A nanobody against a phage tail assembly protein from Nevskia sp.

An arginine on a helix of the target, a phage tail assembly protein from Nevskia sp., marks the spot where CDR1 and CDR2 of the starting nanobody converge. Acidic helical residues lie nearby, and the site extends over a stretch of strand and a proline-bearing loop. Every structure and binding outcome described here is a computed prediction, and none has been measured in an experiment.

Target sequence: MKTITGTLRDGITISGKTHLEFELREPTTDDLFEAEDEAGTDTPLKFNGAVIARTLVRCGTFNGPFTFQMIRKLTRRDYVTLSNAMKEAEKLGEG

Starting nanobody: EVQLVESGGGLVQTGDSLRLSCAASGSVSNFYSMAWFRQAPGKQRELVARVFSDGYTTYADFAKVRFTISRDTAKQTVYLQMSSLRPEDTAVYYCAVAYRNDQYWGQGTQVTVSS

Folding the sequences together gives this model.
């Protein structure tokens, strides 16, 4: 199974420590169906956020559990970084 | 809500095996992942292993060889098979899941490994 790694500018803060380095696993079609059930397809920001929450493996030294609430707290720039990384992971799985 | 019940802990000897179980019940069944964490006295809680909904697994370095995580999706249960146990594995082991805005943690099960 393939993963995509990257770095957030502002990061995720957990218990006063800010984590920047992330790893996402490749989403499956089932992840997309589950995100659709969670968020609906008429809300593309929430839908993508749910997929990210389901696929985050770790950030810095934080190994989860990741929640959608953590995604909601990202800066817009970091959300775009994760969203683009998730799309990159999907393209790798298509090969 | 979600309730997590761990079981299978106990007192064992160095070199023994144990199988921990964690059963999830409640209104949510499509958790992002299910994981085992542990906390030894005076130490921070640390990941042992996690299994994602697609079957992807991650392990802490100390667990990669000796422990195996698995799940039974039909029973909403996650297992930790621990082999070749050592005194440094002594800890309270916790099951954890997440869905949407919430994390859920079990009460923990004690594993004690005597030399």
């Amino acid at each position: 199974m393939k993963t995509i790694t990257g770095t957030l500018r502002d990061g995720i803060t957990i218990s006063g420590k800010t984590h920047l380095e992330f790893e996402l696993r490749e989403p499956t079609t089932d992840d997309l169906f589950e995100a659709e059930d969670e968020a609906g397809t008429d809300t593309p920001l929430k839908f993508n956020g749910a997929v990210i929450a389901r696929t985050l493996v770790r950030c810095g030294t934080f190994n989860g559990p990741f929640t959608f609430q953590m995604i909601r707290k990202l800066t817009r720039r970091d959300y775009v970084t994760l969203s683009n990384a998730m799309k990159e992971a999907e393209k790798l799985g298509e090969g | 809500e979600v309730q997590l019940v761990e079981s299978g802990g106990g007192l064992v000897q160095t070199g023994d095996s144990l199988r921990l179980s964690c059963a999830a019940s409640g209104s949510v069944s499509n958790f992002y992942s299910m994981a085992w964490f542990r906390q030894a006295p005076g130490k921070q809680r640390e990941l042992v292993a996690r299994v994602f909904s697609d079957g992807y697994t991650t392990y802490a370095d100390f667990a990669k060889v000796r422990f195996t995580i698995s799940r039974d999706t039909a029973k909403q249960t996650v297992y930790l098979q621990m082999s070749s146990l050592r005194p440094e594995d002594t800890a309270v082991y916790y099951c954890a899941v997440a869905y949407r805005n919430d994390q859920y943690w079990g009460q923990g099960t004690q594993v004690t490994v005597s030399s």

Residues are numbered sequentially along each chain, without an antibody numbering scheme. The arginine is target R54, which meets binder N30, Y32 and S53. Elsewhere in CDR2, the binder covers target R25 and V57 on the strands. CDR3 reaches target E38, F68 and Q69, while the binder's framework residues F37, L47 and W105 rest against the target loop from N63 to P65. Each trial mutates the parent sequence, meaning the best design up to that point.

Trial 1 makes Y56W in CDR2, and predicted affinity is about the same. The tryptophan lies against target M1, T3, R25 and V57, just as the tyrosine does, while binder D54 loses its packing against target R25. The larger ring seems to find nothing further to use, and the parent sequence stays as it is.

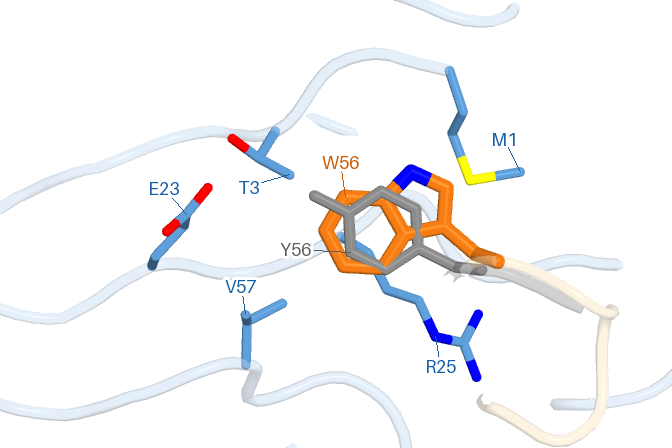
Y56W beside target M1, T3, R25 and V57, with the old side chain in gray, the new one in orange and target residues in blue. In every panel, a dashed line is a polar contact in that particular model; the text follows the consensus of the predictions, so the two can differ.

Trial 2 combines D54E and Y56T in CDR2, giving much higher predicted affinity. The longer glutamate keeps the salt bridge to target R25 and the contact with T28, leaves M1, and now touches D31, whose like charge remains close. The threonine retains only target M1 from the tyrosine's contacts. Binder R50 gains packing against target V57, and binder S53 loses its hydrogen bond to target D31. Removing the ring may let R50 settle onto the strand, though this trial cannot divide the credit. Both mutations enter the parent sequence.

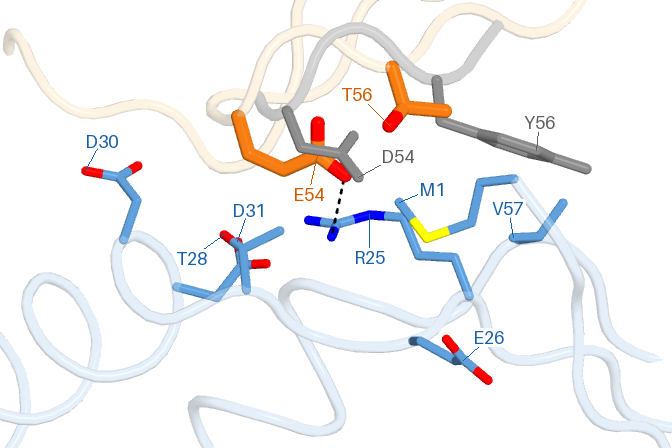
D54E and Y56T with target M1, R25, T28, D31 and V57.

Trial 3, Y32L in CDR1, leaves predicted affinity far lower. The parent's tyrosine hydrogen-bonds to target E38 and nestles among E38, A53, R54 and T67. Leucine is hydrophobic but has neither a flat ring nor a hydroxyl, and this partly polar site probably benefits from both. The variant cannot be placed reliably on the target, so its own contacts are unknown.

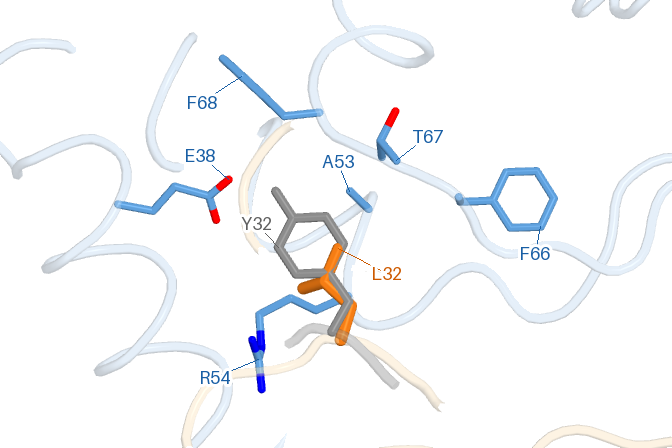
Y32L among target E38, A53, R54 and T67.

In trial 4, Y32R in CDR1 comes with Y99S in CDR3, and predicted affinity is much lower. Both tyrosines touch target E38 in the parent. An arginine could in principle pair with that glutamate, but it would also bring positive charge close to target R54, and serine offers little surface for packing. No dependable complex emerges, and the two effects cannot be separated.

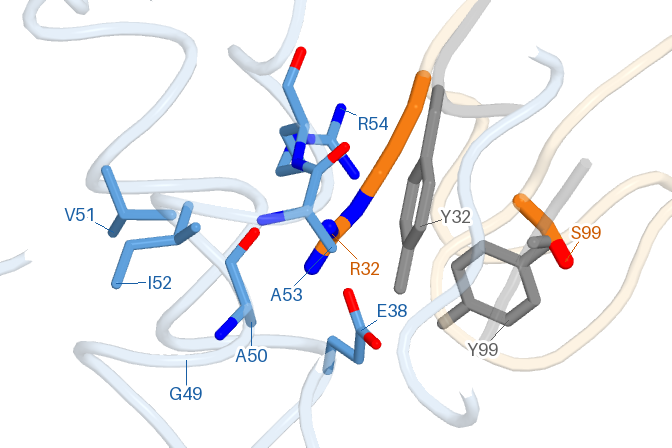
Y32R and Y99S laid onto the parent's pose, near target E38, A53 and R54.

With R100N in CDR3, trial 5 has lower predicted affinity. The arginine lies along target E38 and hydrogen-bonds to its backbone. Asparagine still touches and hydrogen-bonds to E38, and the main-chain bond to target F68 survives, but binder R50 comes away from target V57. That shift, or the loss of a long, positive side chain beside an acidic residue, may account for the decline.

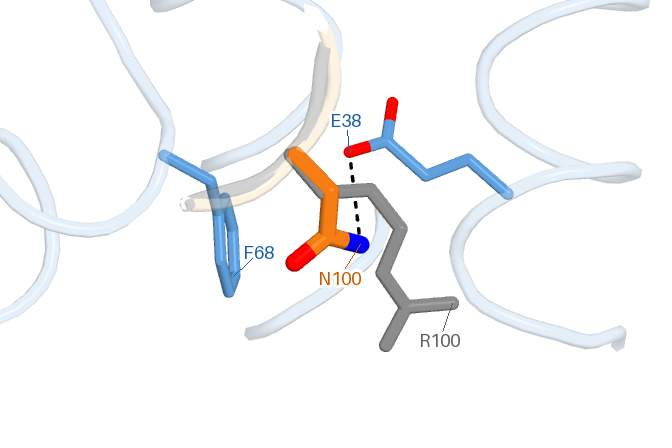
R100N next to target E38 and F68.

Trial 6 introduces F52W in CDR2, and predicted affinity falls steeply. Like phenylalanine, tryptophan rests on target R25 and V57, and it even adds a hydrogen bond to the backbone of target R54. Binder R50, however, loses its packing against V57. The bulkier ring may crowd this part of the interface, although the contacts alone hardly explain so large a drop.

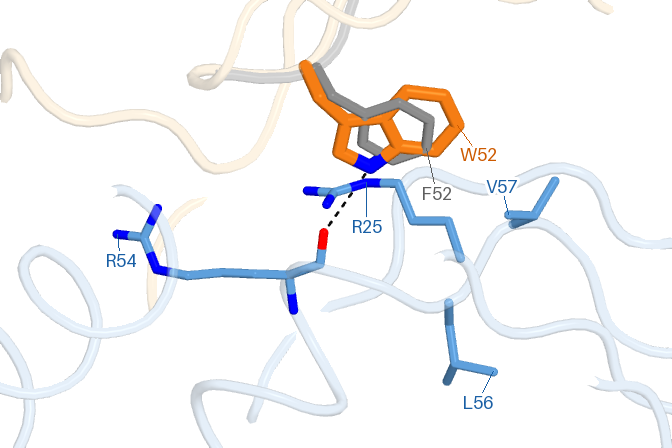
F52W against target R25, R54, L56 and V57.

Trial 7 pairs E54D in CDR2 with N101S in CDR3, for a much lower predicted affinity. In the parent, binder E54 forms the salt bridge to target R25, while binder N101 touches target Q69 and hydrogen-bonds to its backbone. Both side chains become shorter, and the modelled binding position is uncertain. Aspartate does reach R25 in the starting design, so a broken salt bridge cannot be assumed.

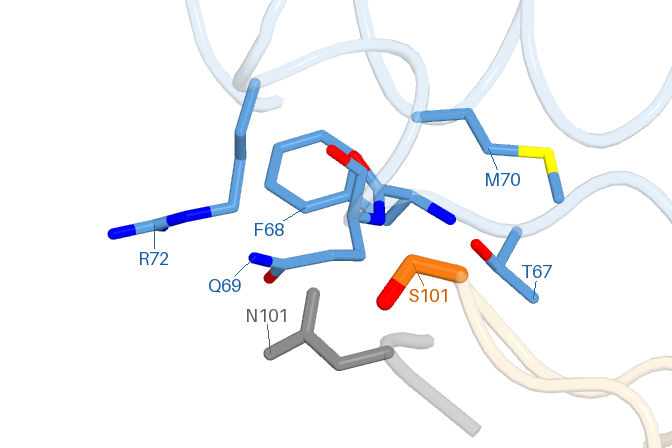
N101S overlaid on the parent's pose, with target T67, F68, Q69 and R72.

Y32R in CDR1 and T56F in CDR2 make up trial 8, where predicted affinity is again far lower. The first removes the tyrosine that bonds to target E38, and the second puts a ring where threonine touches only target M1. There is no trustworthy model of the new contacts. Y32R is a plausible cause given trials 3 and 4, but the phenylalanine may contribute too.

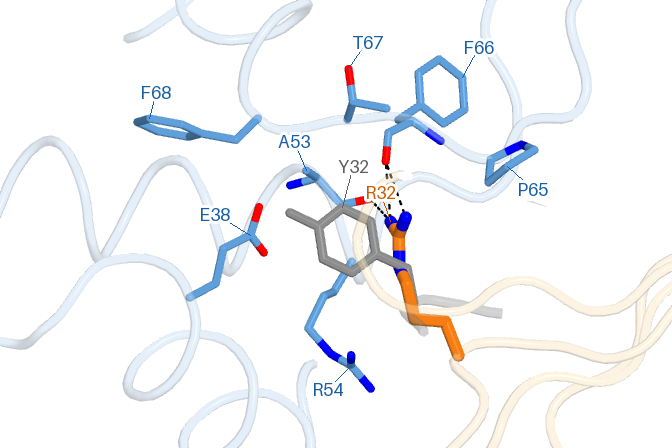
Y32R with target E38, A53, R54 and T67.

Trial 9 makes D102G in CDR3, and predicted affinity is much lower. The aspartate only grazes target T67, and the variant has no reliable placement, so direct contacts do not explain the result. Glycine makes a backbone more flexible, and one possibility is that it loosens the loop that presents binder R100 and N101 to the target.

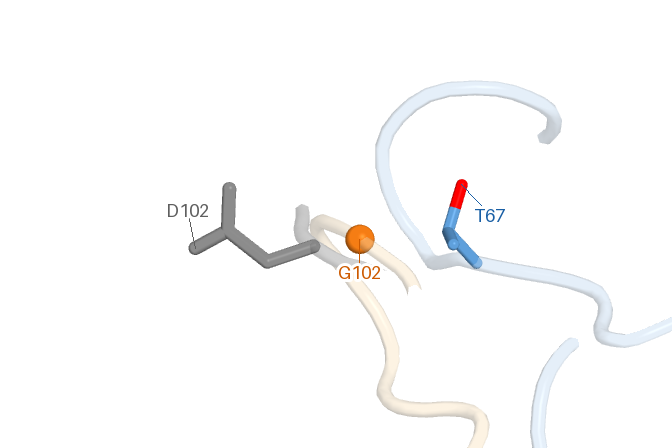
D102G laid onto the parent's pose beside target T67.

In trial 10, N30D in CDR1 and S53G in CDR2 together lower predicted affinity sharply. In the parent, binder N30 hydrogen-bonds to target E34, and binder S53 to target R54. Aspartate would face E34 with a like charge in place of a hydrogen-bond donor, while glycine removes the serine hydroxyl. Either could matter, and the predicted complex is too uncertain to say which.

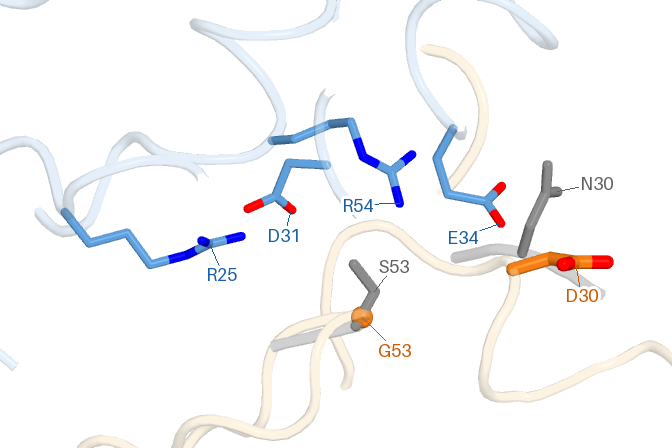
N30D and S53G superimposed on the parent's pose, with target D31, E34 and R54.

Trial 11 makes Q103A in CDR3, and predicted affinity is higher. Glutamine touches target P65 and hydrogen-bonds to its backbone, whereas alanine gives up the bond and keeps the packing. A small nonpolar group plausibly suits the proline ring, without the cost of immobilizing a polar side chain and stripping away its water. Q103A joins D54E and Y56T in the parent sequence.

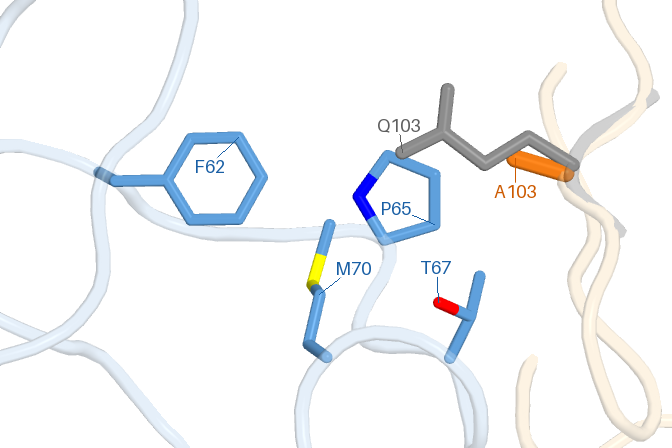
Q103A near target F62, P65, T67 and M70.

At the same position, A103N in trial 12 gives much lower predicted affinity. Asparagine still touches target P65, and new packing appears between binder F52 and target L56, binder T56 and target R25, and binder A98 and target P65. Against this, binder F37 loses target G64, and binder R50 no longer rests on target V57. An amide that lacks glutamine's backbone bond may be poorly satisfied here and shift how the nanobody sits.

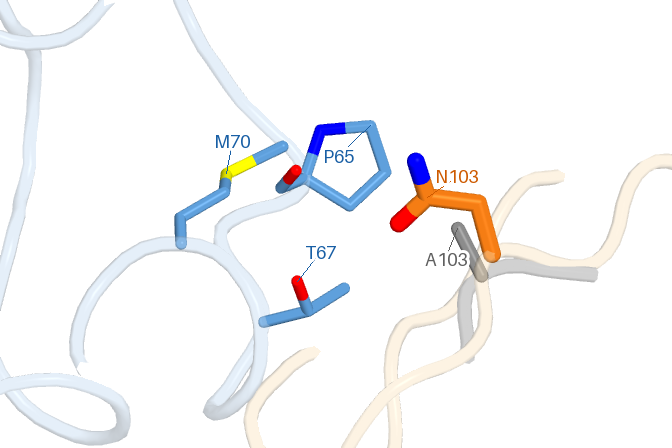
A103N with target P65, T67 and M70.

Trial 13 combines S53A in CDR2 with Y99I in CDR3, leaving predicted affinity essentially unchanged. The alanine loses serine's hydrogen bond to target R54 and only brushes D30 and R54. The isoleucine trades faint contact with target E38 and R54 for faint contact with T67. Hydrogen bonds also disappear from binder N30 to target E34, and from binder R100 and N101 to the backbones of target E38 and Q69. New packing of binder Y32, E54 and T56 against target F68, D30 and R25, respectively, may compensate. Neither mutation is carried forward.

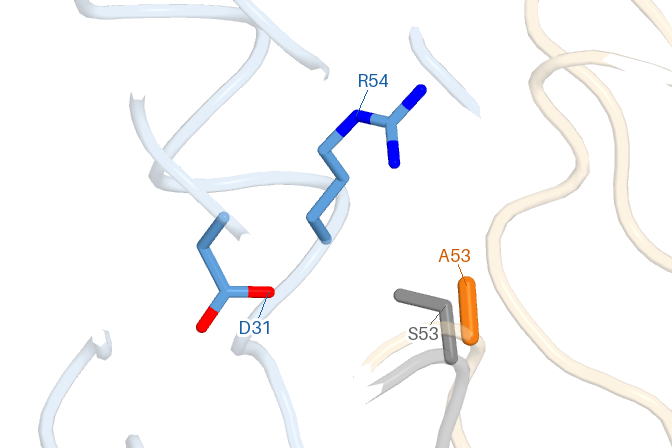
S53A beside target D31 and R54.

With F31I in CDR1 and F52Q in CDR2, trial 14 comes out far lower in predicted affinity. Binder F31 makes only glancing contact with target R54, whereas binder F52 covers target R25 and V57. A polar glutamine is probably a poor substitute for a ring over valine and the arginine's hydrocarbon stem. The variant has no credible bound position, however, and F31I could share the blame.

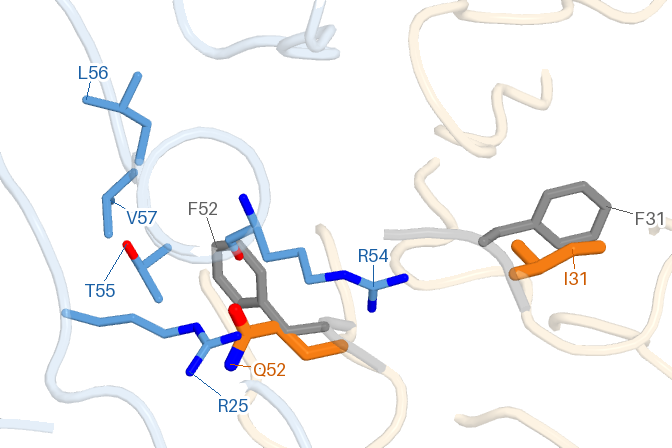
F31I and F52Q laid onto the parent's pose, near target R25, R54, L56 and V57.

Trial 15 brings F52P in CDR2 and A98I in CDR3, and predicted affinity drops a long way. Proline removes the aromatic cover from target R25 and V57 and restricts the binder's backbone. Isoleucine adds branched bulk where alanine just reaches target P65, F66 and T67. Loop distortion and crowding are both possible, but the new complex is not modelled with confidence.

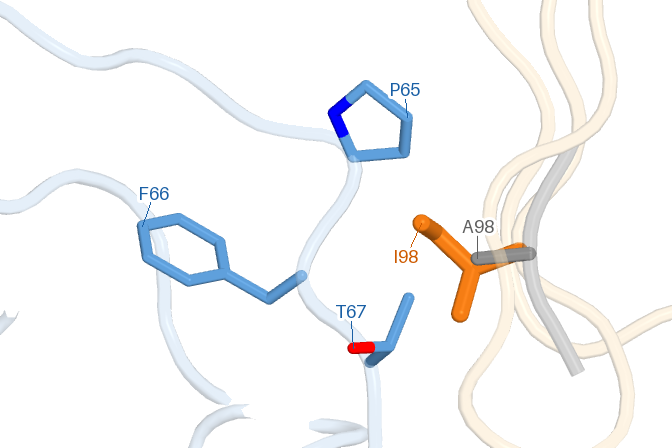
A98I overlaid on the parent's pose, with target P65, F66 and T67.

Trial 16, T56Y, restores the starting residue in CDR2 and makes predicted affinity much lower. Tyrosine keeps the contact with target M1 and adds R25. Yet binder R50 loses both its packing against target V57 and its hydrogen bond to that residue's backbone, and binder F37 leaves target G64. This single reversal shows that threonine matters to the prediction when binder E54 and A103 are present, perhaps because a ring keeps R50 from seating.

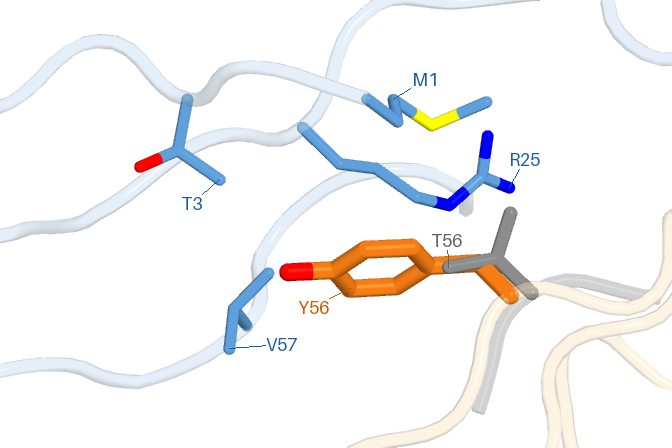
T56Y among target M1, T3, R25 and V57.

Predicted affinity holds about level in trial 17, which makes T58S in CDR2. Threonine leans on target M1, and serine, lacking the methyl group, scarcely reaches it. This contact with the end of the target chain appears to contribute little. The parent sequence keeps T58.

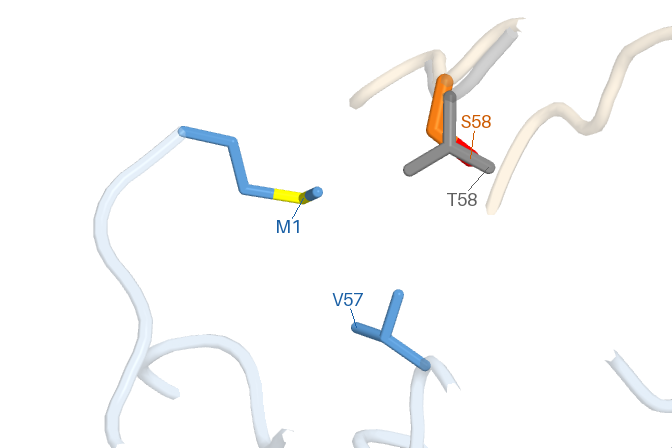
T58S near target M1 and V57.

Trial 18 joins F31Q in CDR1 to R100Y in CDR3, with much lower predicted affinity as the result. The tyrosine removes a positive side chain that lies along target E38, a change consistent with the decline in trial 5. Binder F31 hardly meets target R54, but it might support the shape of CDR1. With no secure placement for the variant, neither mutation can be singled out.

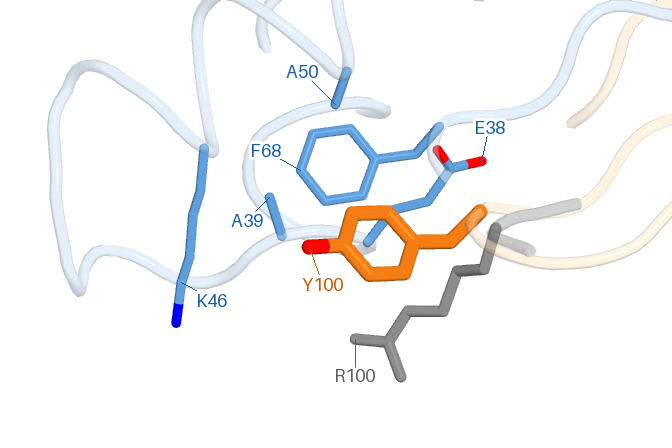
R100Y with target E38, A39, K46 and F68.

In trial 19, Y32E in CDR1 sends predicted affinity far lower. It removes the ring that fits against target A53, R54 and T67, and replaces the hydrogen-bond donor to target E38 with a negative charge. The new contacts cannot be established. Repulsion may play a part, but nonpolar and positive replacements also fare poorly, which points to loss of the tyrosine as the common cause.

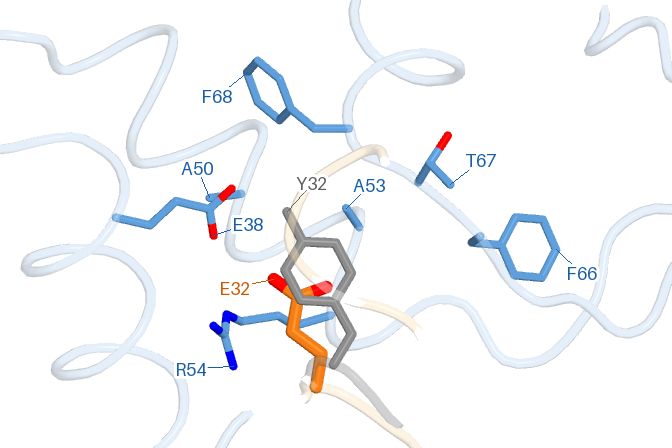
Y32E laid onto the parent's pose, among target E38, A53, R54 and T67.

The best design overall is the one from trial 11, carrying D54E, Y56T and Q103A. Its predicted affinity is much higher than that of the starting nanobody, and its interface is modelled with confidence.

Final nanobody: EVQLVESGGGLVQTGDSLRLSCAASGSVSNFYSMAWFRQAPGKQRELVARVFSEGTTTYADFAKVRFTISRDTAKQTVYLQMSSLRPEDTAVYYCAVAYRNDAYWGQGTQVTVSS

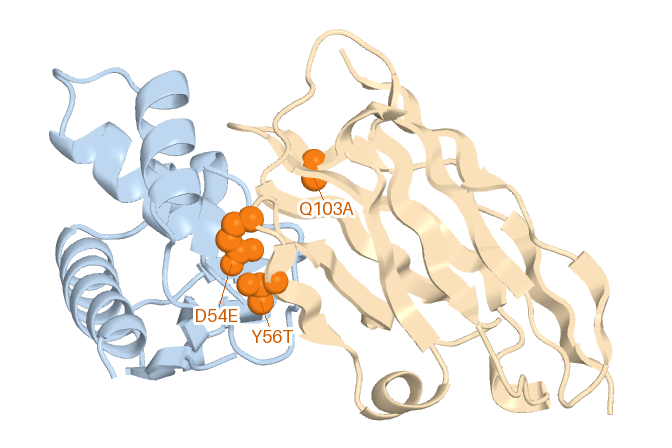
The whole final complex, with the target in pale blue, the binder in pale orange and the side chains that differ from the start as orange spheres.

Against this target, the predictions favor a binder with tyrosine at position 32, bonding to target E38 and lying against A53, R54 and T67, and phenylalanine at 52, covering target R25 and V57. Every variant that replaces either ring has much lower predicted affinity, even with tryptophan at 52. They also favor a compact threonine at binder 56, alongside a glutamate at 54 that pairs with target R25, although the glutamate's own benefit is never isolated. Packing of binder R50 against target V57 is worth preserving, since it appears with the large gain and vanishes in several losses, but that link is only a correlation.

In CDR3, the predictions prefer arginine at 100 beside target E38, aspartate over glycine at 102, and a small nonpolar alanine at 103, which joins binder F37 and W105 around target P65. Serine at binder 58 is tolerated, as is S53A together with Y99I. The changes to avoid are a charged or aliphatic residue at binder 32, extra bulk at 52, a ring at 56, glycine at 102 and an amide at 100 or 103. Added contacts are an unreliable guide on this surface, where both steps toward higher predicted affinity include making a side chain smaller.